A phenylalanine carried on a helix is the landmark of this site, with leucines and prolines on one side of it and a more polar stretch leading to a tyrosine on the other. The target is a bacterial protein containing a phosphotyrosine protein phosphatase I domain, and the binder was a helical miniprotein of 82 residues. All structures and changes in binding described here were predicted by a computational model, and none was observed experimentally.

Target sequence: MNLLAEKHPRRVLVICTGNSCRSQMAQGLINHDLHNMWVAESAGVIASGVNPRAIQVLTELGIDITHHTSKTIDAVIDQPFDLVVTVCDYAKQVCPVFPRAEATYHMPFTDPVFATDLPDDLALPAFREVRDQIRQQLIPFLRDHPQNK

Starting binder: MTEEEVDRLVAEMKAEAARVLRENPDLDEQEELVRQIYARFRERAGNDAEALYRLEVLIDMVHFVIERQRKGNDSLLEYFLR

This is the structural model for those sequences.
């Protein structure tokens, strides 16, 4: 038996429309920066594939998400979550009730997906900006999110 | 909506946004006008998931264009207007 109290990371689900850019980057950032507090999953209203620029800009931070998959909400609807975070307005609008979610929250970010096929000098700054916004806003929010009494 | 209908809706919003970006030197006015355009097109899309997603992608690009202009960089604007 572990003599230290077992810490059971809370589970967070991040939802965007495509499960391609924002929610994938968020999943990677949470699992890296908050690995002892949270375990993150992601899903989308549609599953449009993990974006190669999202992989690239997380690799710049030493975070490997090449093993991530893109999936719809249906794949995770029955799993327990301490928190479900929607990161785009459409996801908030159409997100079903998660029967095993304890709370939901909305924190929107701009989608850089339009930049995927642009030249690097236009694409990478867009993806980096959104990556950094997520790290600056969502990570502290989760770090400070109250636990049960 | 059919794929053709979604393509046409998105192209129409792009054309209206492009006109705003060409014709309005005041960047705050650009931002307000494109917000109004987006609201109208979201309403036209109703609950069609593909249409709503593609309109969201487009308005997010327009936001990046405006923000780059605020920083004195027109490269993304030039690409958008092609």
């Amino acid at each position: 038996m572990n003599l230290l109290a077992e810490k059971h990371p809370r589970r967070v689900l991040v939802i965007c429309t495509g499960n391609s850019c924002r929610s994938q980057m968020a999943q990677g950032l949470i699992n890296h920066d908050l690995h002892n507090m949270w375990v993150a999953e992601s899903a989308g209203v549609i599953a449009s594939g993990v974006n190669p620029r999202a992989i690239q800009v997380l690799t710049e931070l030493g975070i490997d998400i090449t093993h991530h998959t893109s999936k719809t909400i249906d794949a995770v609807i029955d799993q327990p979550f301490d928190l479900v975070v929607t990161v785009c307005d459409y996801a908030k609008q159409v997100c079903p009730v998660f029967p095993r979610a304890e709370a939901t929250y909305h924190m929107p970010f701009t989608d850089p997906v339009f930049a995927t096929d642009l030249p690097d000098d236009l694409a990478l700054p867009a993806f980096r900006e959104v990556r950094d916004q997520i790290r600056q806003q969502l990570i502290p929010f989760l770090r400070d999110h109250p636990q049960n009494k | 909506m059919t794929e053709e209908e979604v393509d046409r809706l998105v192209a129409e919003m792009k054309a209206e946004a492009a006109r705003v970006l060409r014709e309005n030197p005041d960047l705050d006015e650009q931002e307000e006008l494109v917000r109004q355009i987006y609201a109208r097109f979201r309403e036209r899309a109703g609950n069609d998931a593909e249409a709503l997603y593609r309109l969201e992608v487009l308005i997010d690009m327009v936001h990046f264009v405006i923000e780059r202009q605020r920083k004195g960089n027109d490269s993304l604007l030039e690409y958008f207007l092609r």

At the start, the binder's third helix lay across the site. Its Ala49 and Leu52 met the target's Tyr90, while Val57, Met61 and Phe64 gathered around the landmark, the target's Phe114. The fourth helix added Leu76 and Tyr79. Each design was made from the current lead, initially this starting binder, and compared with it. All replacements were in the binder.

## Design 1: Leu76

The replacement p.Leu76Tyr gave a higher predicted affinity. Leucine had rested against the target's Phe114, whereas tyrosine lay against Leu118 and Leu122 and hydrogen-bonded to the backbone of Leu122. A ring tipped with a hydroxyl plausibly suits a greasy patch with a free backbone group beside it. Although the binder's Asp60 and Phe64 gave up some packing, this became the current lead.

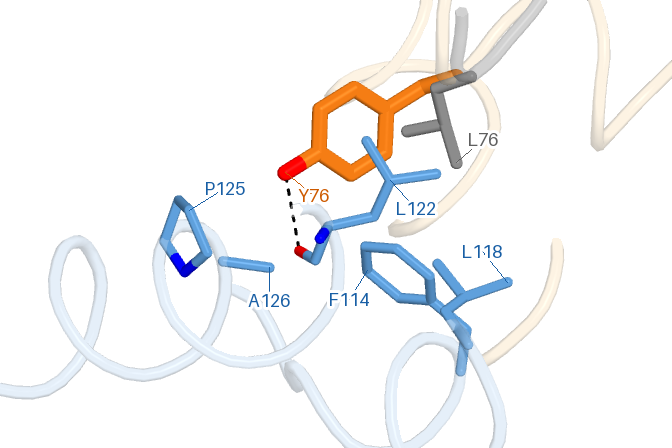
The replacement p.Leu76Tyr near target Phe114, Leu118, Leu122, Pro125 and Ala126, with the old side chain gray, the new one orange and target residues blue. These views use one predicted model apiece and draw its polar contacts as dashes; only those that persist from model to model count as bonds in the text.

## Design 2: Met61

With p.Met61Val, in the third helix, predicted affinity was lower. Both residues touched the target's Phe114, but short, branched valine may have covered its ring less well. New contacts from the binder's Glu56 to the target's Tyr90 backbone, and from Tyr76 to Phe114, did not compensate. Met61 stayed.

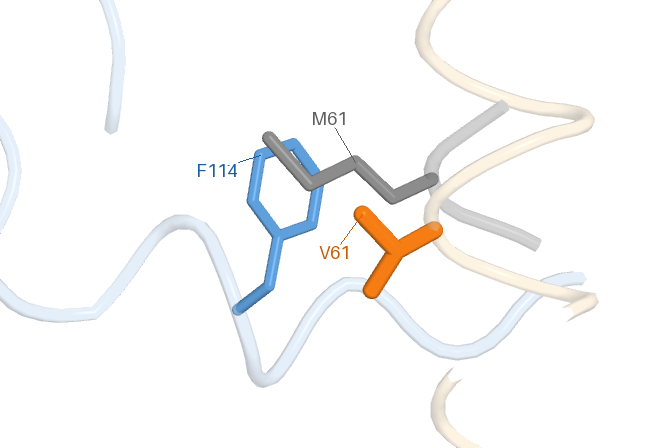
The replacement p.Met61Val beside target Phe114.

## Design 3: Ala49 and Lys71

Together, p.Ala49Ile and p.Lys71Arg raised predicted affinity. At one end of the third helix, alanine had packed on the target's Tyr90, and isoleucine only grazed Tyr90 and Val45. At the other, lysine had hardly reached the target's Glu129, while arginine formed a salt bridge with it. That charge pair is an appealing explanation, but neither replacement was tested alone. Both were carried forward.

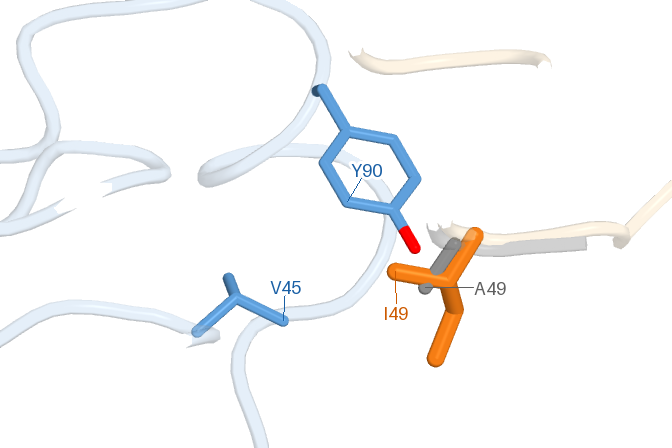
The replacement p.Ala49Ile beside target Val45 and Tyr90.

## Design 4: Glu56 and Phe64

Combining p.Glu56Asp with p.Phe64Asn lowered predicted affinity. Glu56 had hydrogen-bonded to the target's Thr17 and touched Cys88; aspartate, a carbon shorter, found no lasting partner. Asn64 kept the target's Phe114 but lost Ala126. Other contacts shifted along the third helix, with some new packing but the loss of Asp60's hydrogen bond to the target. The cost could not be divided between the replacements, and neither was kept.

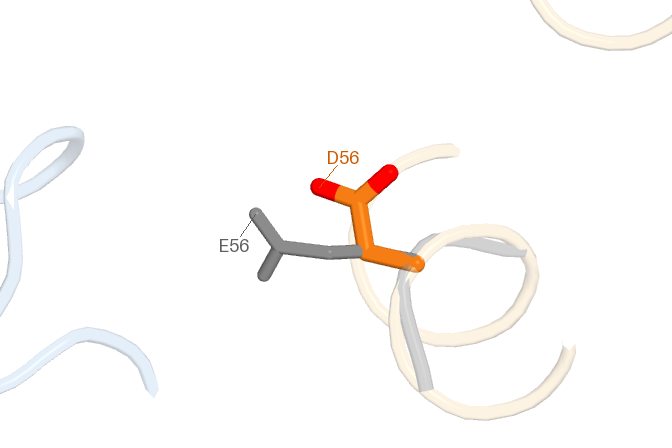
The replacement p.Glu56Asp, with the old binder laid onto the new pose and no target residue close enough to draw.

## Design 5: Ser75

Predicted affinity fell with p.Ser75Tyr, in the fourth helix. Serine had only brushed the target's Leu122, and tyrosine packed against it. The contacts do not explain the decline, a reminder that added contact need not mean a better design. Serine was retained.

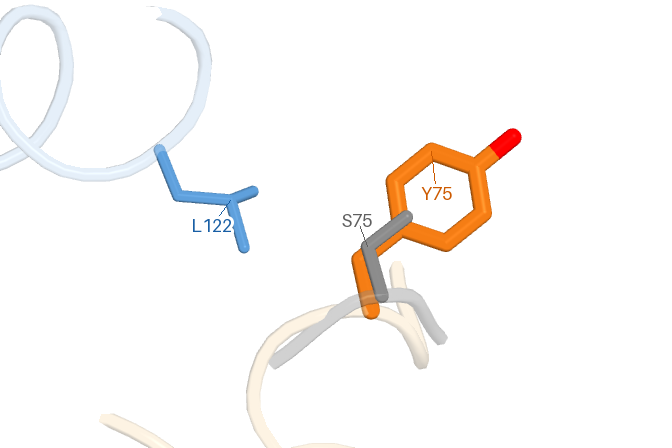
The replacement p.Ser75Tyr beside target Leu122.

## Design 6: Phe41

The replacement p.Phe41His left predicted affinity about the same. Neither ring made a persistent contact with the target from this position in the second helix, which probably explains the indifference. The current lead kept Phe41.

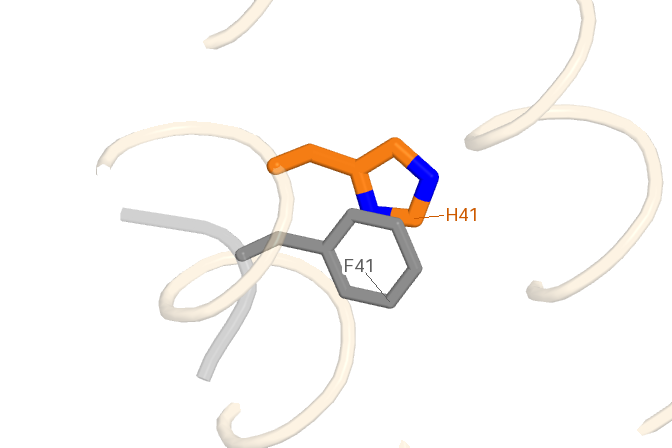
The replacement p.Phe41His, with no target residue close enough to draw.

## Design 7: Asp60

For p.Asp60Asn, midway along the third helix, predicted affinity was lower. Aspartate had packed on the target's Thr110 and hydrogen-bonded to the backbone of Asp111; asparagine kept only the packing. Removing a negative charge near another aspartate might look helpful, but a carboxylate is a stronger hydrogen-bond acceptor than an amide, and that may have mattered more. Asp60 remained.

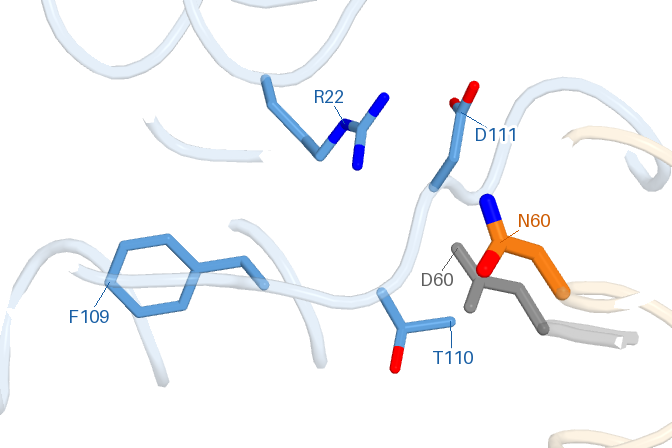
The replacement p.Asp60Asn near target Arg22, Phe109, Thr110 and Asp111.

## Design 8: Tyr76

The replacement p.Tyr76Trp produced a much lower predicted affinity. Tryptophan still touched the target's Leu118 and Leu122 and added Phe114 and Ala126, but the hydrogen bond to the Leu122 backbone disappeared. Broader packing apparently could not stand in for a well-placed hydroxyl, and the bulkier ring may also have fitted awkwardly. Tyrosine stayed.

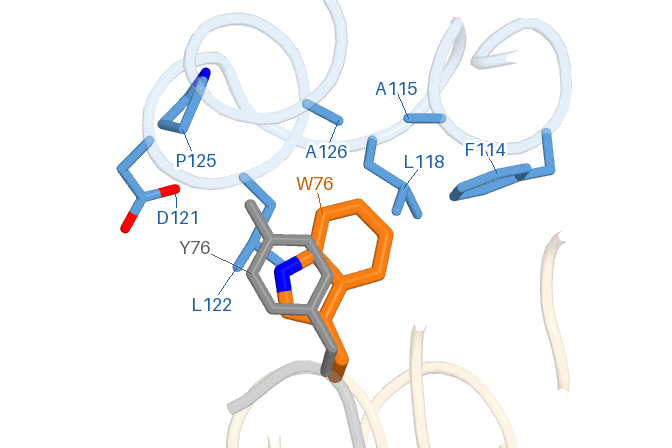
The replacement p.Tyr76Trp among target Phe114, Ala115, Leu118, Asp121, Leu122, Pro125 and Ala126.

## Design 9: Tyr79

Making p.Tyr79Leu in the fourth helix lowered predicted affinity. Tyrosine had lain against Leu118 and Pro119 in a target loop, while leucine touched Leu118 and Leu122. Aromatic faces stack well on proline rings, so losing Pro119 was a plausible cause. The replacement was dropped.

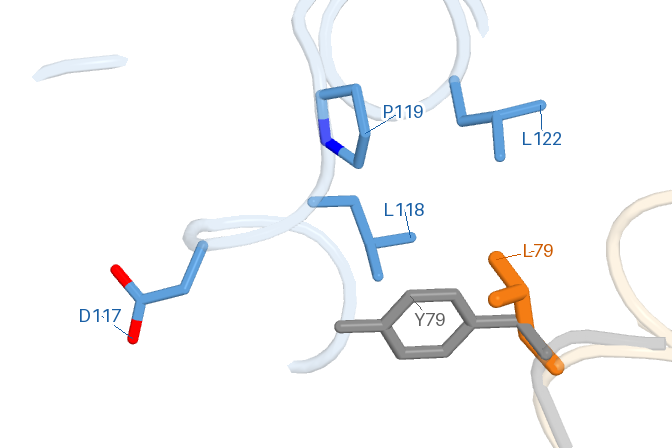
The replacement p.Tyr79Leu near target Asp117, Leu118, Pro119 and Leu122.

## Design 10: Phe64

On its own, p.Phe64Asn gave a lower predicted affinity. Phenylalanine had spanned the target's Phe114 and Ala126, but the small polar amide reached only Phe114. Farther along the helix, the binder's Leu52 lost the target's Tyr90, and Glu56 lost Thr17 and Cys88, suggesting that the ring helped seat the whole helix. This replacement could therefore have been enough to explain design 4. Phe64 was kept.

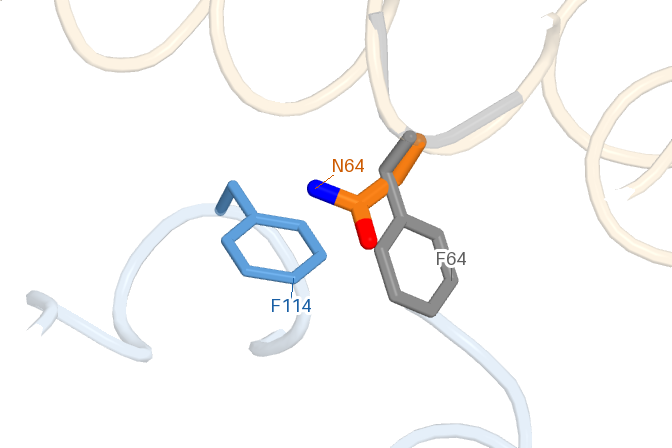
The replacement p.Phe64Asn beside target Phe114, with the old binder laid onto the new pose.

## Design 11: Tyr79

Predicted affinity was essentially unchanged by p.Tyr79His. Histidine preserved tyrosine's contacts with the target's Leu118 and Pro119 and also touched Leu122. Set beside the leucine of design 9, this suggested that a flat ring against the proline mattered more than hydrophobicity. With no clear gain, Tyr79 stayed.

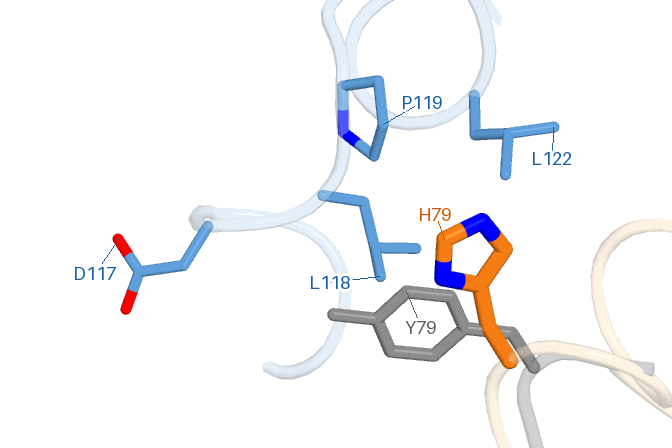
The replacement p.Tyr79His near target Asp117, Leu118, Pro119 and Leu122.

## Design 12: Phe64

With p.Phe64Leu, predicted affinity was far lower. Like asparagine, leucine held on to the target's Phe114 and lost Ala126. Being nonpolar was evidently not sufficient, and the reach and flat shape of phenylalanine seemed to count. The contacts do not show why leucine cost more than asparagine. The current lead was unchanged.

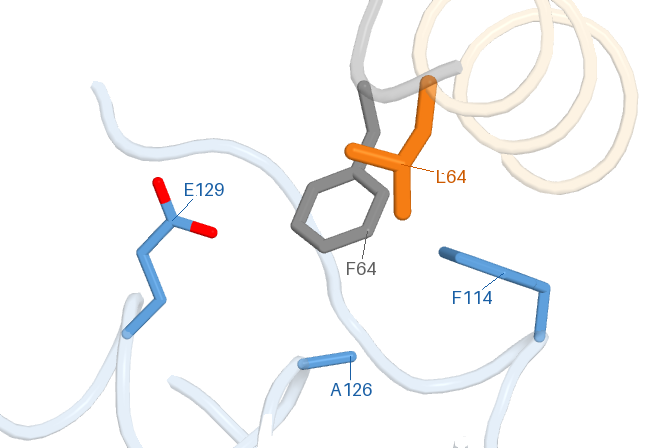
The replacement p.Phe64Leu near target Phe114, Ala126 and Glu129.

## Design 13: Arg71 and Tyr76

The pair p.Arg71Met and p.Tyr76Phe lowered predicted affinity. Uncharged methionine gave up arginine's salt bridge to the target's Glu129. Phenylalanine packed on Leu118 and Leu122 as tyrosine had but, lacking the hydroxyl, could not bond to the Leu122 backbone. Either loss, or both, might have been responsible, and neither replacement was retained.

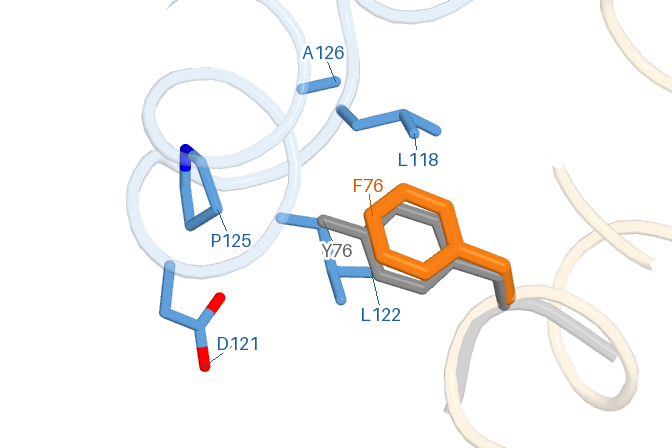
The replacement p.Tyr76Phe near target Leu118, Asp121, Leu122, Pro125 and Ala126.

## Design 14: Met61

Predicted affinity rose with p.Met61Tyr. The target partner was Phe114 both before and after, so any advantage probably lay in the quality of the packing. A broad, rigid ring can cover another ring better than flexible methionine or the small valine of design 2. This design became the current lead.

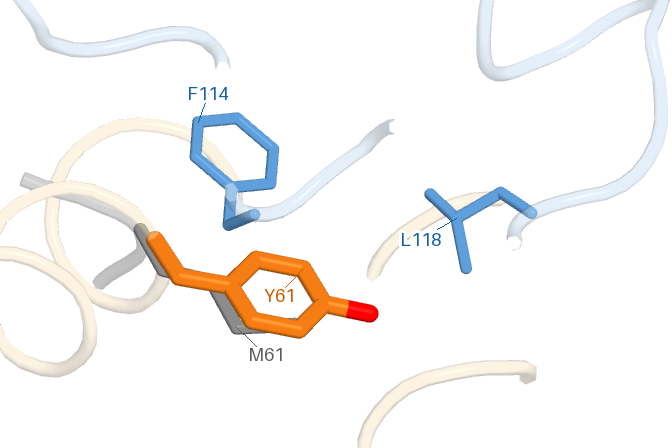
The replacement p.Met61Tyr near target Phe114 and Leu118.

## Design 15: Asp60

Tried with Tyr61 in place, p.Asp60Asn again lowered predicted affinity. Aspartate's packing on the target's Thr110 and its bond to the Asp111 backbone gave way to glancing contacts with those residues, Arg22 and Phe114. The agreement with design 7 strengthened the case for a carboxylate here, and Asp60 stayed.

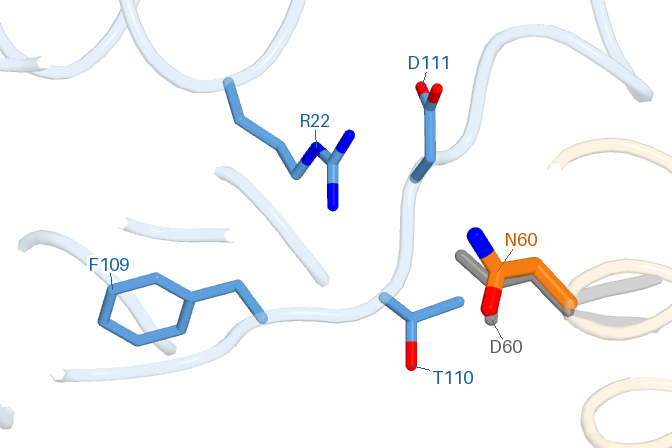
The replacement p.Asp60Asn near target Arg22, Phe109, Thr110 and Asp111.

## Design 16: Glu56 and Tyr61

When p.Glu56Lys and p.Tyr61Gly were combined, predicted affinity was much lower. Lysine lost glutamate's contacts with the target's Thr17 and Cys88, and its positive charge may have been unwelcome near Arg22. Glycine, which has no side chain and tends to loosen helices, scarcely met Phe114. The binder's Asp60 also lost its packing and backbone bond and sat near the like charge of the target's Asp111. No single cause could be isolated, and both replacements were discarded.

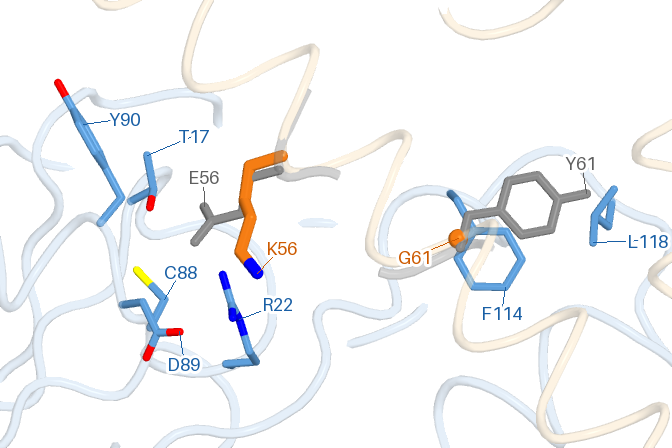
The replacements p.Glu56Lys and p.Tyr61Gly with target Thr17, Arg22, Cys88, Asp89, Tyr90, Phe114 and Leu118.

## Design 17: Leu52

The replacement p.Leu52Ile, early in the third helix, led to a higher predicted affinity. Both isomers packed on the target's Tyr90, but the binder's Glu56 now gained a hydrogen bond to the Tyr90 backbone. The different branching may have let the helix settle more favorably, although that bond had also appeared in design 2 without a net benefit. Ile52 joined the current lead.

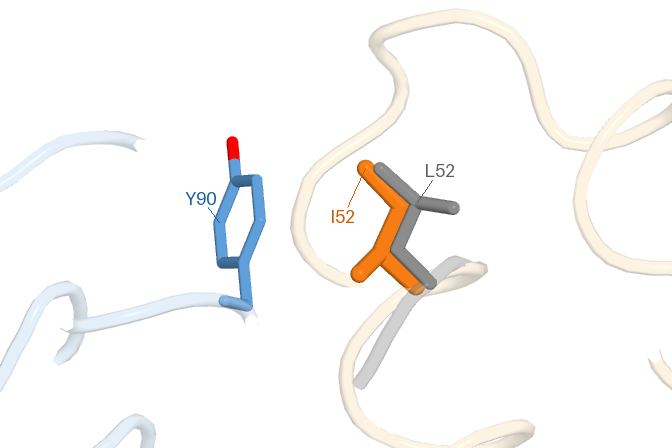
The replacement p.Leu52Ile beside target Tyr90.

## Design 18: Tyr61

With p.Tyr61Trp, predicted affinity stayed about level. Tryptophan packed on the target's Phe114 as tyrosine had, and the binder's Ser75 picked up contact with Leu122. Either large ring seemed to serve, with no return on the extra bulk, so Tyr61 was retained.

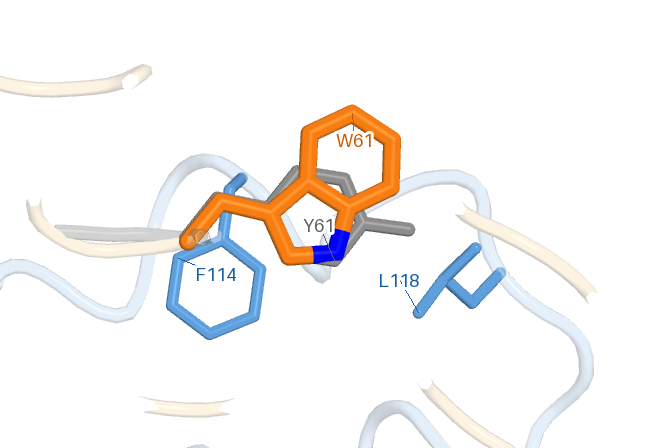
The replacement p.Tyr61Trp near target Phe114 and Leu118.

## What the predictions favor

The best binder overall was design 17, with a confidently modelled interface and a far higher predicted affinity than the start. It carried p.Ala49Ile, p.Leu52Ile, p.Met61Tyr, p.Lys71Arg and p.Leu76Tyr.

Final binder: MTEEEVDRLVAEMKAEAARVLRENPDLDEQEELVRQIYARFRERAGNDIEAIYRLEVLIDYVHFVIERQRRGNDSYLEYFLR

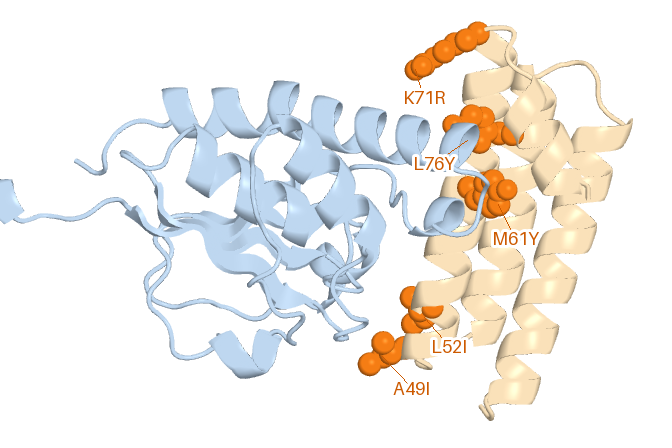
The whole final complex, with the target pale blue, the binder pale orange and side chains that differ from the start shown as orange spheres.

Around the target's Phe114, the predictions favored aromatic binder residues: tyrosine or tryptophan at 61, and phenylalanine at 64, where it also reached Ala126. On the neighboring patch they favored tyrosine at 76, packing on Leu118 and Leu122 while bonding to the backbone, and tyrosine or histidine at 79, against Pro119. At the target's Tyr90, isoleucine was preferred to leucine at binder position 52.

Among the polar positions, Asp60 had the clearest support, bonding to the target's Asp111 backbone. Glu56, reaching Thr17 and the Tyr90 backbone, and Arg71, paired with Glu129, looked well matched but, like Ile49, were changed only alongside other residues. The binder's Tyr53 (on Thr17, Gly18 and Ile46), Val57 (on Val113 and Phe114) and Arg68 (paired with Glu129) completed the interface and were never varied.

The predictions argued against small side chains at 61, giving up the ring at 64 or 79, and an amide at 60. They also disfavored tyrosine at 75 and tryptophan at 76, even though each touched more of the target.